# Designing a minibinder against small ribosomal subunit protein uS11

The target was small ribosomal subunit protein uS11: MVNRGKVFVQASYNNTIITITDEKGGVLARSSAGSLGFKGPKKATPYASSKVAEAVFEKVKKTGFSEIEVFIKGIGSGRESAVRSLAGQGLNIISIKDITPIPHNGPRPKKVRRV

The starting binder was: DEEEQKEINKIIKIILYKIIDIKFSIIQYLTDLEEELDDDDDDLKELIDKLMNIVYKIMIITIEILEIVENQ

A model of the two together, with the target as the first chain:
């Protein structure tokens, strides 16, 4: 009986990986663009990301949870497509958190150039 | 002392985000390895599943600690 799931979307430039866990981190399902047969640059496309989201949802839909917390890592082009695909499955997204690391020294300083 | 506590919390948050990044790097490596396995590598695939469970359990704990620090 899982009331709420956690979804981790890892959108890198060379793959999209989506994992659904219970609230304690037990993996309920995981999939990736490579495991679905996408190759090379196609593994990081918005289309591949939406297919990964569909595949992972199919693996867990009988568990009956309807609410998810989404955690996003990476700046890959597929991160929005993955989230939209999950919402299209009828899951209630109760939060979205970007956990991409920020560099220790902050934003790169701008150098002033003489005109 | 209050200003020192705020600086300590910033450092803790930086460390927690680095730990999270390490976990995602492990997840990516294991996923890439799994995608290259043949059908006959069932023992290694099972080990990868067990490692994934451990990594995500630690990830959840790390995120919970991060949320506590951010609410300070």
């Amino acid at each position: 009986m899982v009331n709420r799931g956690k979804v981790f979307v890892q959108a890198s430039y060379n793959n999209t990986i989506i994992t659904i866990t219970d609230e304690k981190g037990g993996v309920l399902a995981r999939s990736s663009a490579g495991s679905l047969g996408f190759k090379g640059p196609k593994k990081a496309t918005p289309y591949a990301s939406s297919k990964v989201a569909e595949a992972v949802f199919e693996k867990v839909k009988k568990t009956g949870f309807s609410e998810i917390e989404v955690f996003i890592k990476g700046i890959g082009s597929g991160r929005e497509s993955a989230v939209r695909s999950l919402a299209g499955q009828g899951l209630n997204i109760i939060s979205i958190k970007d956990i991409t690391p920020i560099p220790h020294n902050g934003p790169r300083p701008k150098k002033v150039r003489r005109v | 002392d209050e200003e020192e506590q705020k600086e300590i919390n910033k450092i803790i948050k930086i460390i927690l985000y680095k730990i999270i990044d390490i976990k995602f790097s492990i997840i990516q490596y294991l996923t890439d390895l799994e995608e290259e396995l043949d059908d006959d590598d069932d023992d290694l695939k099972e080990l990868i599943d067990k490692l994934m469970n451990i990594v995500y359990k630690i990830m959840i704990i790390t995120i919970e600690i991060l949320e506590i620090v951010e609410n300070q």

Nothing was measured in a lab; every structure and outcome here was a computer prediction.

## The first helix beside the target's Gln10 and Lys73

Candidate 1 changed phenylalanine 24 to alanine and glutamate 34 to aspartate, both in the binder's first helix. Computed binding stayed about level, so the starting design remained the parent, the design to build on and compare against. Ala24 lost the ring's packing on the target's Gln10 and Ile99 but kept its backbone hydrogen bond to Gln10. New contacts from the binder's Ile20 and Ile27 may have compensated. Asp34 preserved a salt bridge to the target's Arg30.

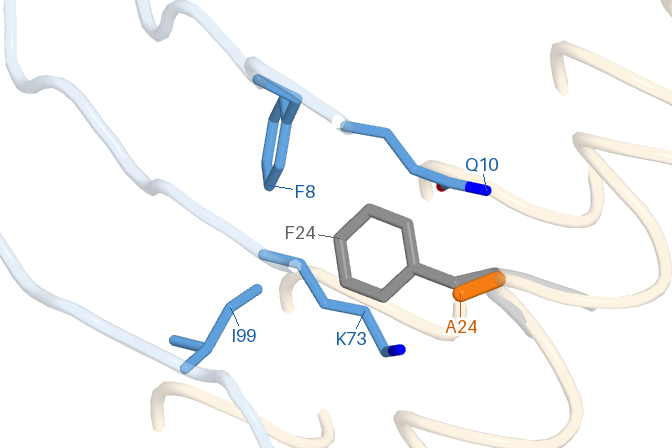
Phenylalanine 24 to alanine, with the old side chain gray, the new one orange, and the target's Phe8, Gln10, Lys73 and Ile99 blue. Throughout, dashed lines are the polar contacts of just the one model drawn; only those that persist from model to model count as bonds in the text.

Candidate 2 changed aspartate 21 to tyrosine, phenylalanine 24 to methionine, threonine 31 to isoleucine and lysine 57 to glycine. It came out behind in the prediction and was dropped. Met24 and Ile31 kept their predecessors' contacts, but Tyr21 lost a salt bridge to the target's Lys73, and Gly57, in the second helix, only grazed the target's Gly25. Either loss could have mattered, as could glycine's tendency to destabilize helices.

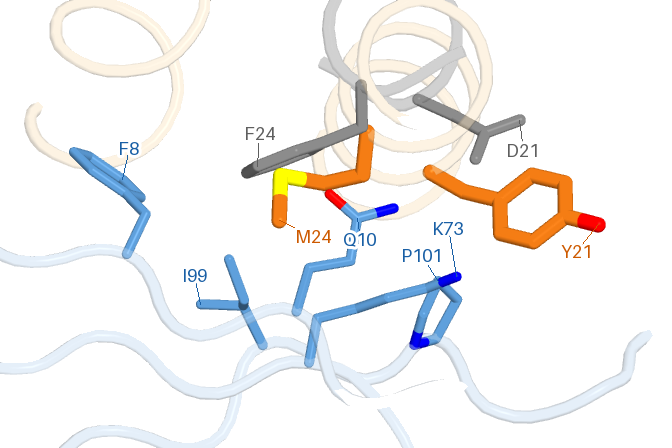
Phenylalanine 24 to methionine and aspartate 21 to tyrosine, near the target's Gln10, Lys73, Ile99 and Pro101.

Candidate 3, phenylalanine 24 to tryptophan with aspartate 49 to glutamate, made little predicted difference and was not kept. The larger ring additionally reached the target's Phe8 and Val9, while Glu49, in the second helix, maintained a salt bridge to the target's Arg30. Together with the alanine result, this suggested that bulk at position 24 mattered little.

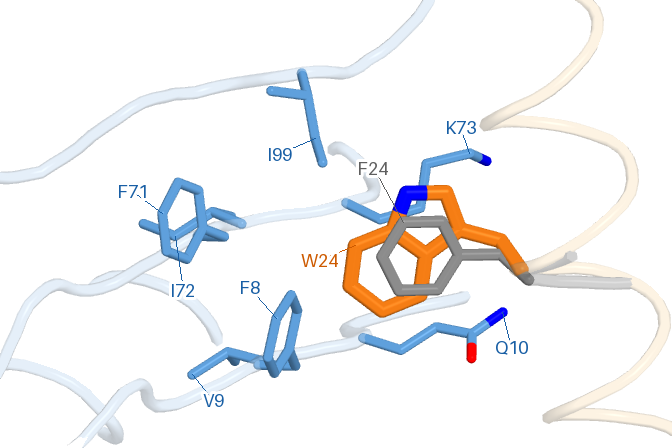
Phenylalanine 24 to tryptophan among the target's Phe8, Val9, Gln10, Lys73 and Ile99.

## The second helix across the target's strands

Candidate 4 combined phenylalanine 24 to alanine, methionine 52 to leucine, methionine 59 to glutamate and isoleucine 60 to valine. Computed binding went up, and it became the parent. In the second helix, Glu59 still lay against the target's Phe8 and took over the salt bridge to Lys73 from the binder's Asp21. Leu52 stayed on the target's Arg30, and Val60 exchanged contact with the target's Phe8 for Lys24. Around the smaller Ala24, the binder's Ile20 and Ile27 gained packing. The new charge pair was a plausible cause, although no mutation was tested alone.

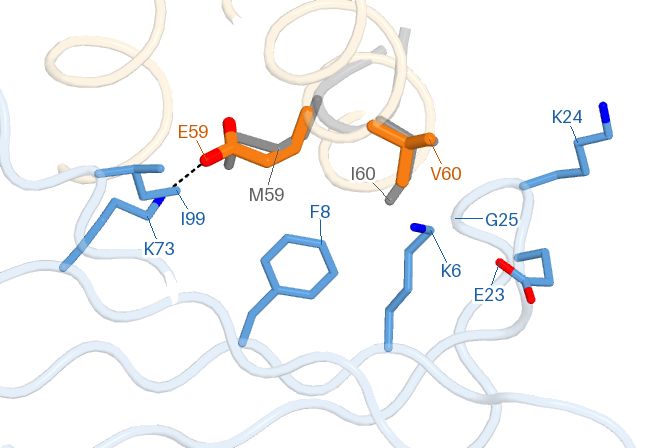
Isoleucine 60 to valine and methionine 59 to glutamate, with the target's Lys6, Phe8, Lys24, Gly25 and Lys73.

Candidate 5 changed lysine 57 to glutamate and leucine 66 to tryptophan. The pair was expected to hurt and was discarded. Glu57 still touched the target's Gly25, and neither residue at position 66 made steady contact. The cost may have been indirect: the binder's Tyr17 left the target's Ile99, and its Glu70 lost a salt bridge to the target's Lys97.

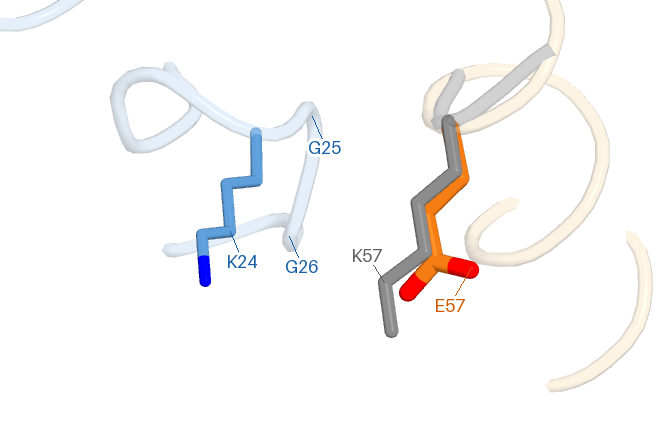
Lysine 57 to glutamate beside the target's Lys24, Gly25 and Gly26.

Candidate 6 changed isoleucine 20 to tyrosine, leucine 52 to tryptophan, tyrosine 56 to glutamine and lysine 57 to threonine. It came out far behind in the prediction, and the parent stayed. The binder could not be placed reliably, leaving no new contacts to interpret. In the parent, Tyr56 had rested on the target's Phe8, Thr19, Thr21 and Val27 and hydrogen-bonded to Thr19. Removing that ring while adding bulk elsewhere may have spoiled the fit.

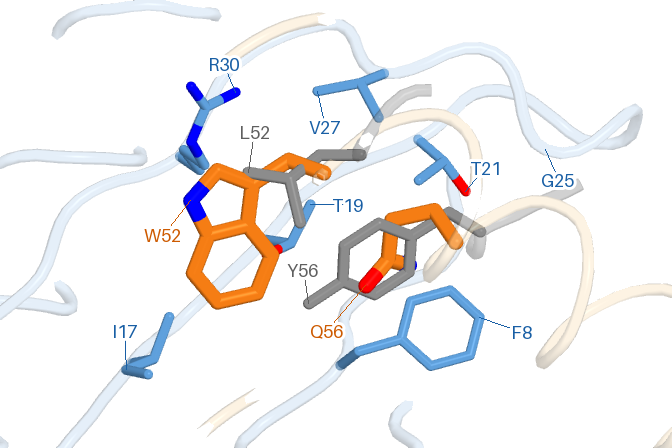
Tyrosine 56 to glutamine and leucine 52 to tryptophan, with the target's Phe8, Thr19, Thr21, Val27 and Arg30.

Candidate 7 carried leucine 33 to isoleucine, glutamate 34 to aspartate, leucine 52 to phenylalanine and glutamate 59 to methionine. Computed binding went down, so none was retained. Ile33 made no lasting contact, and Asp34 and Phe52 still met the target's Arg30. Uncharged Met59 could not form a salt bridge with the target's Lys73, which paired with the binder's Asp21 again. The binder's Ile20 and Ile27 also lost some packing. This partial reversal of candidate 4 was consistent with a useful role for Glu59.

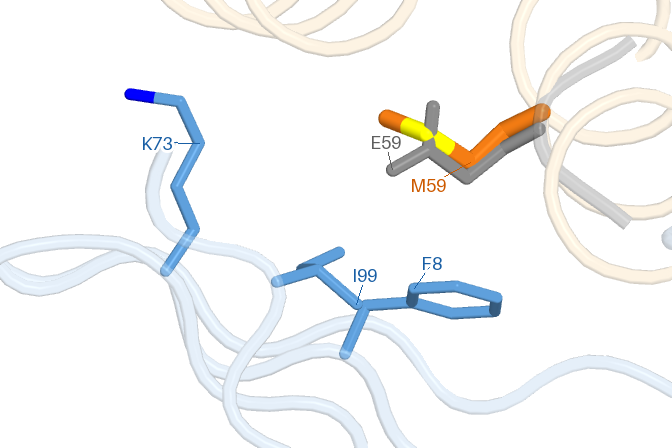
Glutamate 59 to methionine near the target's Phe8, Lys73 and Ile99.

Candidate 8, aspartate 41 to glutamate with isoleucine 63 to threonine, roughly tied in the prediction and did not replace the parent. Position 41 sat in a binder loop without steady target contact. In the second helix, Ile63 had touched the target's Phe8, Phe71 and Ile99, whereas the smaller, more polar threonine reached only Phe71. Full coverage of this hydrophobic patch appeared unnecessary.

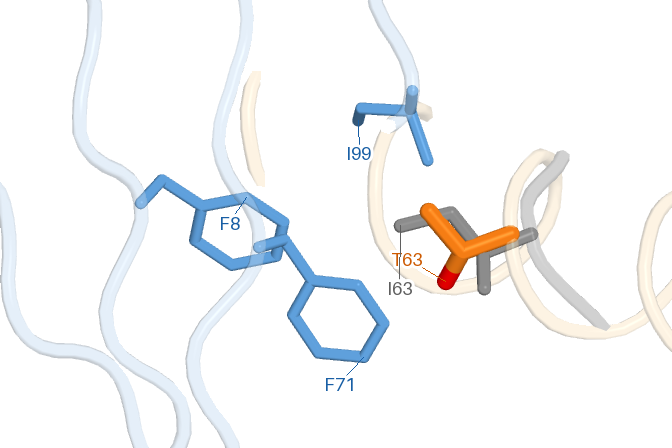
Isoleucine 63 to threonine beside the target's Phe8, Phe71 and Ile99.

## Polar contacts along both helices

Candidate 9 changed alanine 24 to aspartate, isoleucine 27 to valine, glutamate 35 to arginine and lysine 57 to arginine. It was expected to hurt binding and was set aside. Glu35, in the first helix, had hydrogen-bonded to the target's Asn15, Ser32 and Gly34 backbone and formed a salt bridge with Lys43. Arg35 lost these bonds and brought positive charge near the target's Lys39 and Lys43. That probably outweighed a new salt bridge from Asp24 to the target's Lys73, though the valine also lost contact with the target's Gln10.

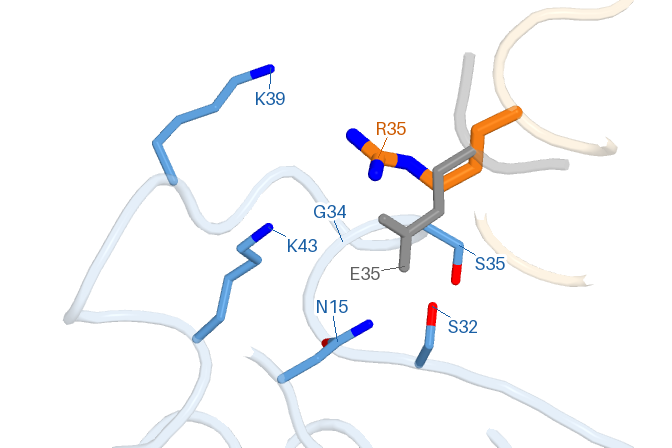
Glutamate 35 to arginine, with the target's Asn15, Ser32, Gly34, Lys39 and Lys43.

With threonine 31 to glycine and valine 60 to asparagine, candidate 10 came out behind in the prediction and was dropped. Gly31 had no side chain to rest on the target's Ile17. Asn60 replaced packing on the target's Lys6 with a hydrogen bond. Such bonds compete with water, and both new residues are poor helix formers, so the added bond may not have covered the costs.

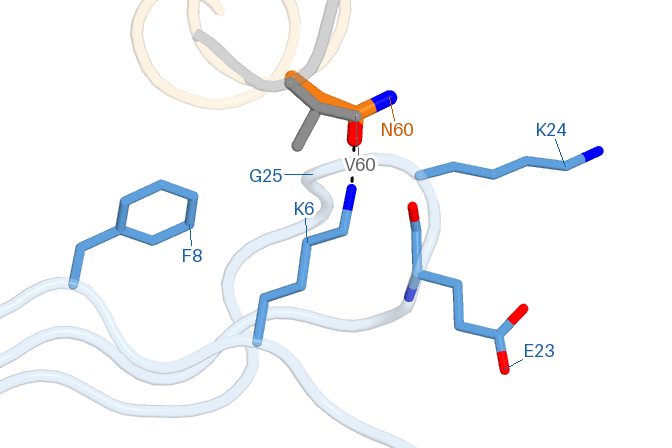
Valine 60 to asparagine near the target's Lys6, Lys24 and Gly25.

Candidate 11 changed glutamine 28 to leucine and tyrosine 56 to leucine. Computed binding fell, leaving the parent in place. Leu28, in the first helix, traded a hydrogen bond to the target's Ser12 for packing. Leu56 still touched the target's Thr19 and Val27 but lost Phe8, Thr21 and the hydrogen bond to Thr19. Tyrosine's broad ring and hydroxyl seemed better suited to this partly polar surface, although either mutation could have been responsible.

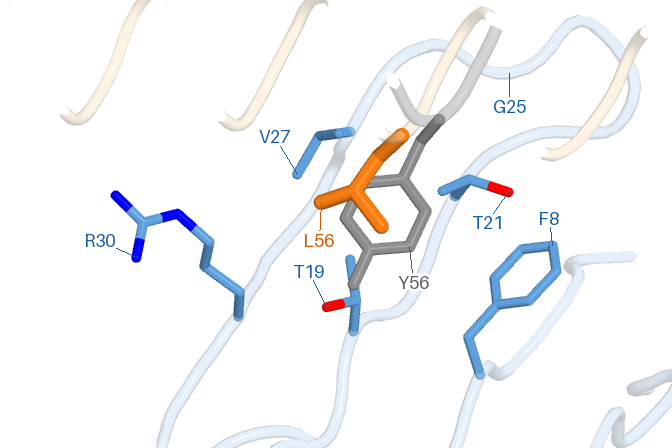
Tyrosine 56 to leucine against the target's Phe8, Thr19, Thr21 and Val27.

Candidate 12 combined alanine 24 to glutamate, glutamine 28 to alanine, glutamate 35 to valine and isoleucine 48 to threonine. The set was expected to hurt and was not adopted. Val35 still packed against the target's Gly34 and Ser35 but lacked glutamate's hydrogen bonds and salt bridge. Ala28 lost the bond to the target's Ser12, while contacts at positions 24 and 48 changed little. Packing alone seemed a poor substitute for the acid at position 35.

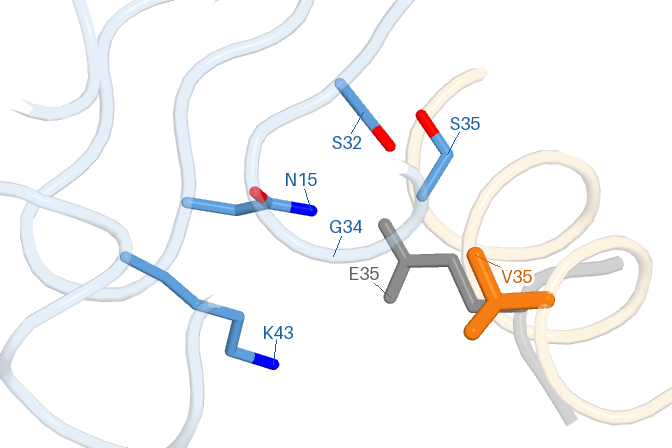
Glutamate 35 to valine beside the target's Asn15, Ser32, Gly34, Ser35 and Lys43.

Candidate 13 changed aspartate 21 to phenylalanine, glutamate 35 to histidine, isoleucine 63 to tryptophan and glutamate 67 to tryptophan. Computed binding dropped sharply, and it was discarded. No dependable arrangement of the complex emerged. Possible causes included crowding by the rings, disruption of Glu35's polar network, and loss of the salt bridge from the binder's Glu67 to the target's Lys97.

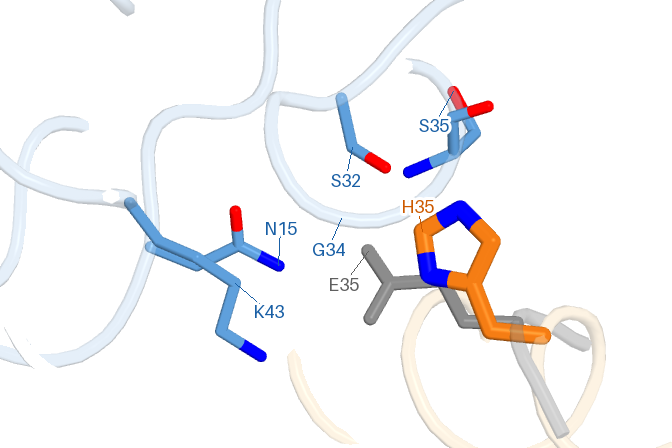
Glutamate 35 to histidine, laid onto the parent's pose, with the target's Asn15, Ser32, Gly34 and Lys43.

## Around the target's Arg30

Candidate 14, glutamate 34 to arginine with isoleucine 63 to valine, left computed binding about the same, and the parent stood. Val63 kept isoleucine's hydrophobic partners. Arg34 replaced a salt bridge with a like charge near the target's Arg30. The contacts did not explain why this was tolerated, but the bridge appeared dispensable.

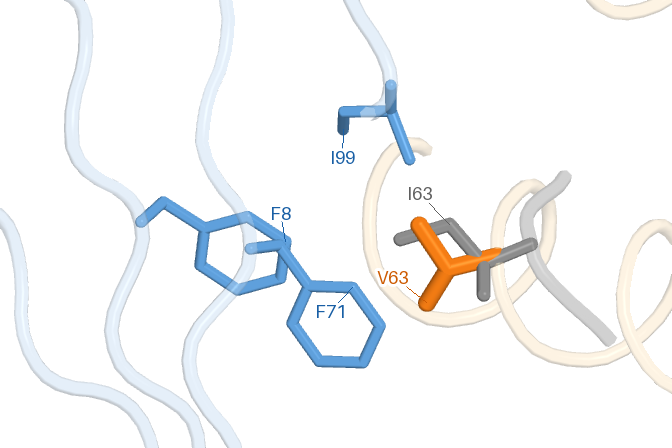
Isoleucine 63 to valine against the target's Phe8, Phe71 and Ile99.

Candidate 15 changed aspartate 1 to glycine and glutamate 34 to aspartate. It came out ahead in the prediction and became the parent. Position 1, at the binder's amino terminus, had no steady target contact before or after, and Asp34 kept the salt bridge to the target's Arg30. These contacts left the gain unexplained. Asp34 had also appeared in candidates 1 and 7 without a net benefit, so it could not be credited alone.

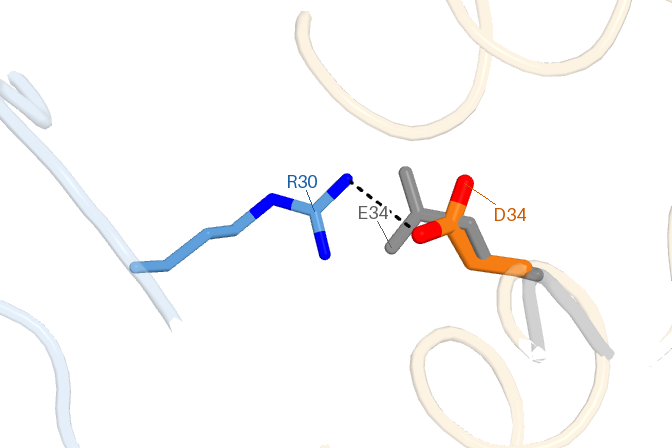
Glutamate 34 to aspartate beside the target's Arg30.

## From the target's His104 to the Phe8 patch

Candidate 16 changed isoleucine 14 to serine and isoleucine 63 to threonine. The prediction put it about level with the new parent, which was retained. Ser14, in the first helix, lost contact with the target's His104, and Thr63 again reached only the target's Phe71. Neither isoleucine seemed essential, although new packing between the binder's Val60 and the target's Phe8 may have compensated.

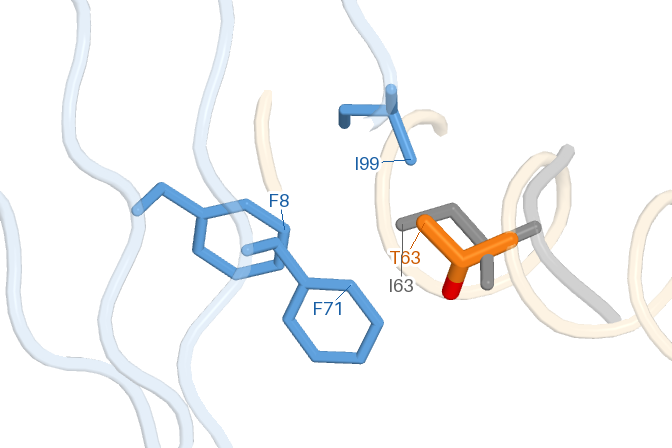
Isoleucine 63 to threonine, with the target's Phe8, Phe71 and Ile99.

Candidate 17 carried lysine 13 to alanine, lysine 23 to arginine, leucine 44 to glutamate and glutamate 59 to methionine. It was expected to hurt greatly and was rejected. The first three positions had little or no target contact. Met59 again lost the salt bridge to the target's Lys73, which returned to the binder's Asp21. The drop exceeded that of candidate 7, perhaps because a charge at position 44 also disturbed the binder's own fold.

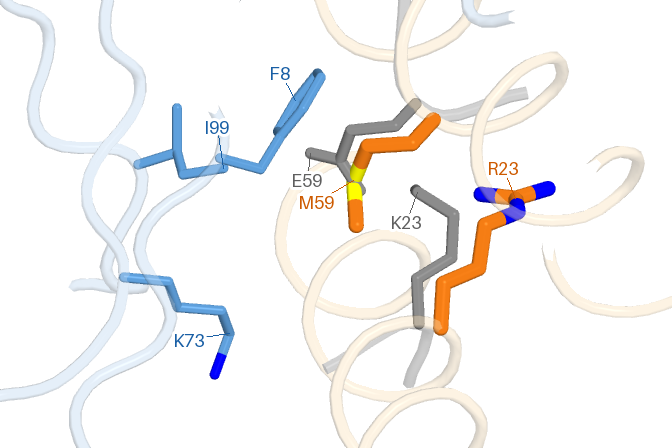
Glutamate 59 to methionine and lysine 23 to arginine, near the target's Phe8, Lys73 and Ile99.

Candidate 18 changed isoleucine 14 to phenylalanine, isoleucine 20 to valine, aspartate 21 to threonine and tyrosine 56 to arginine. It fell far behind in the prediction and was not kept. Arg56 retained tyrosine's partners, including the hydrogen bond to the target's Thr19, so lost contacts there were no explanation. Burying its charge may have been costly. The first helix also loosened its contact with the target's loop from Ile99 to His104, offering another possible cause.

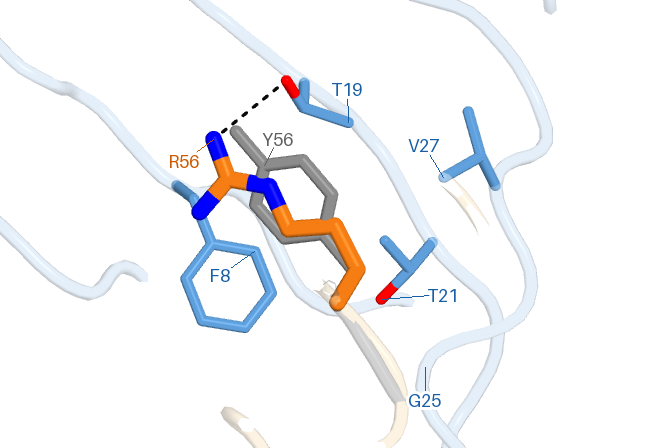
Tyrosine 56 to arginine against the target's Phe8, Thr19, Thr21 and Val27.

## The interface as a whole

The best design in the predictions was candidate 15: GEEEQKEINKIIKIILYKIIDIKASIIQYLTDLDEELDDDDDDLKELIDKLLNIVYKIEVITIEILEIVENQ

It differed from the start by carrying Gly1, Ala24, Asp34, Leu52, Glu59 and Val60.

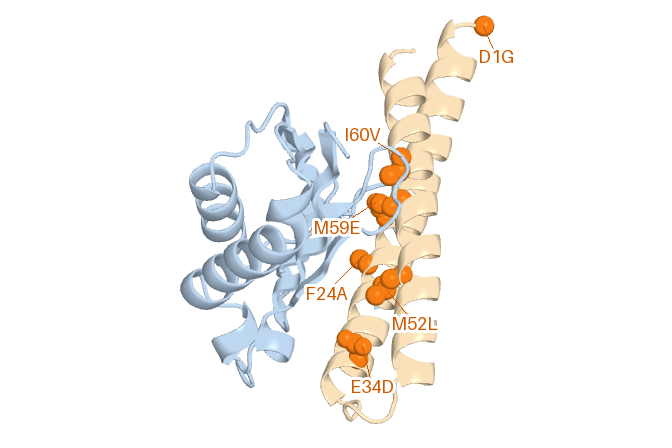
The final complex, with the target pale blue, the binder pale orange and side chains that differ from the start as orange spheres.

The predictions favored two helices that packed across the target's strands and offered acids to its lysines. Although mutations always came in groups, three binder positions stood out. At 56, the preference was for tyrosine, covering the target's Phe8, Thr19, Thr21 and Val27. At 35, it was for glutamate, bonding to the target's Asn15, Ser32, Gly34 and Lys43. At 59, it was for glutamate again, lying on the target's Phe8 and pairing with Lys73.

The predictions allowed more freedom elsewhere in the binder: alanine or a large ring at 24, either charge at 34, and smaller side chains at 14 and 63. They disfavored combinations that replaced Tyr56, removed the acid at 35 or 59, put glycine inside a helix, or added several bulky rings at once.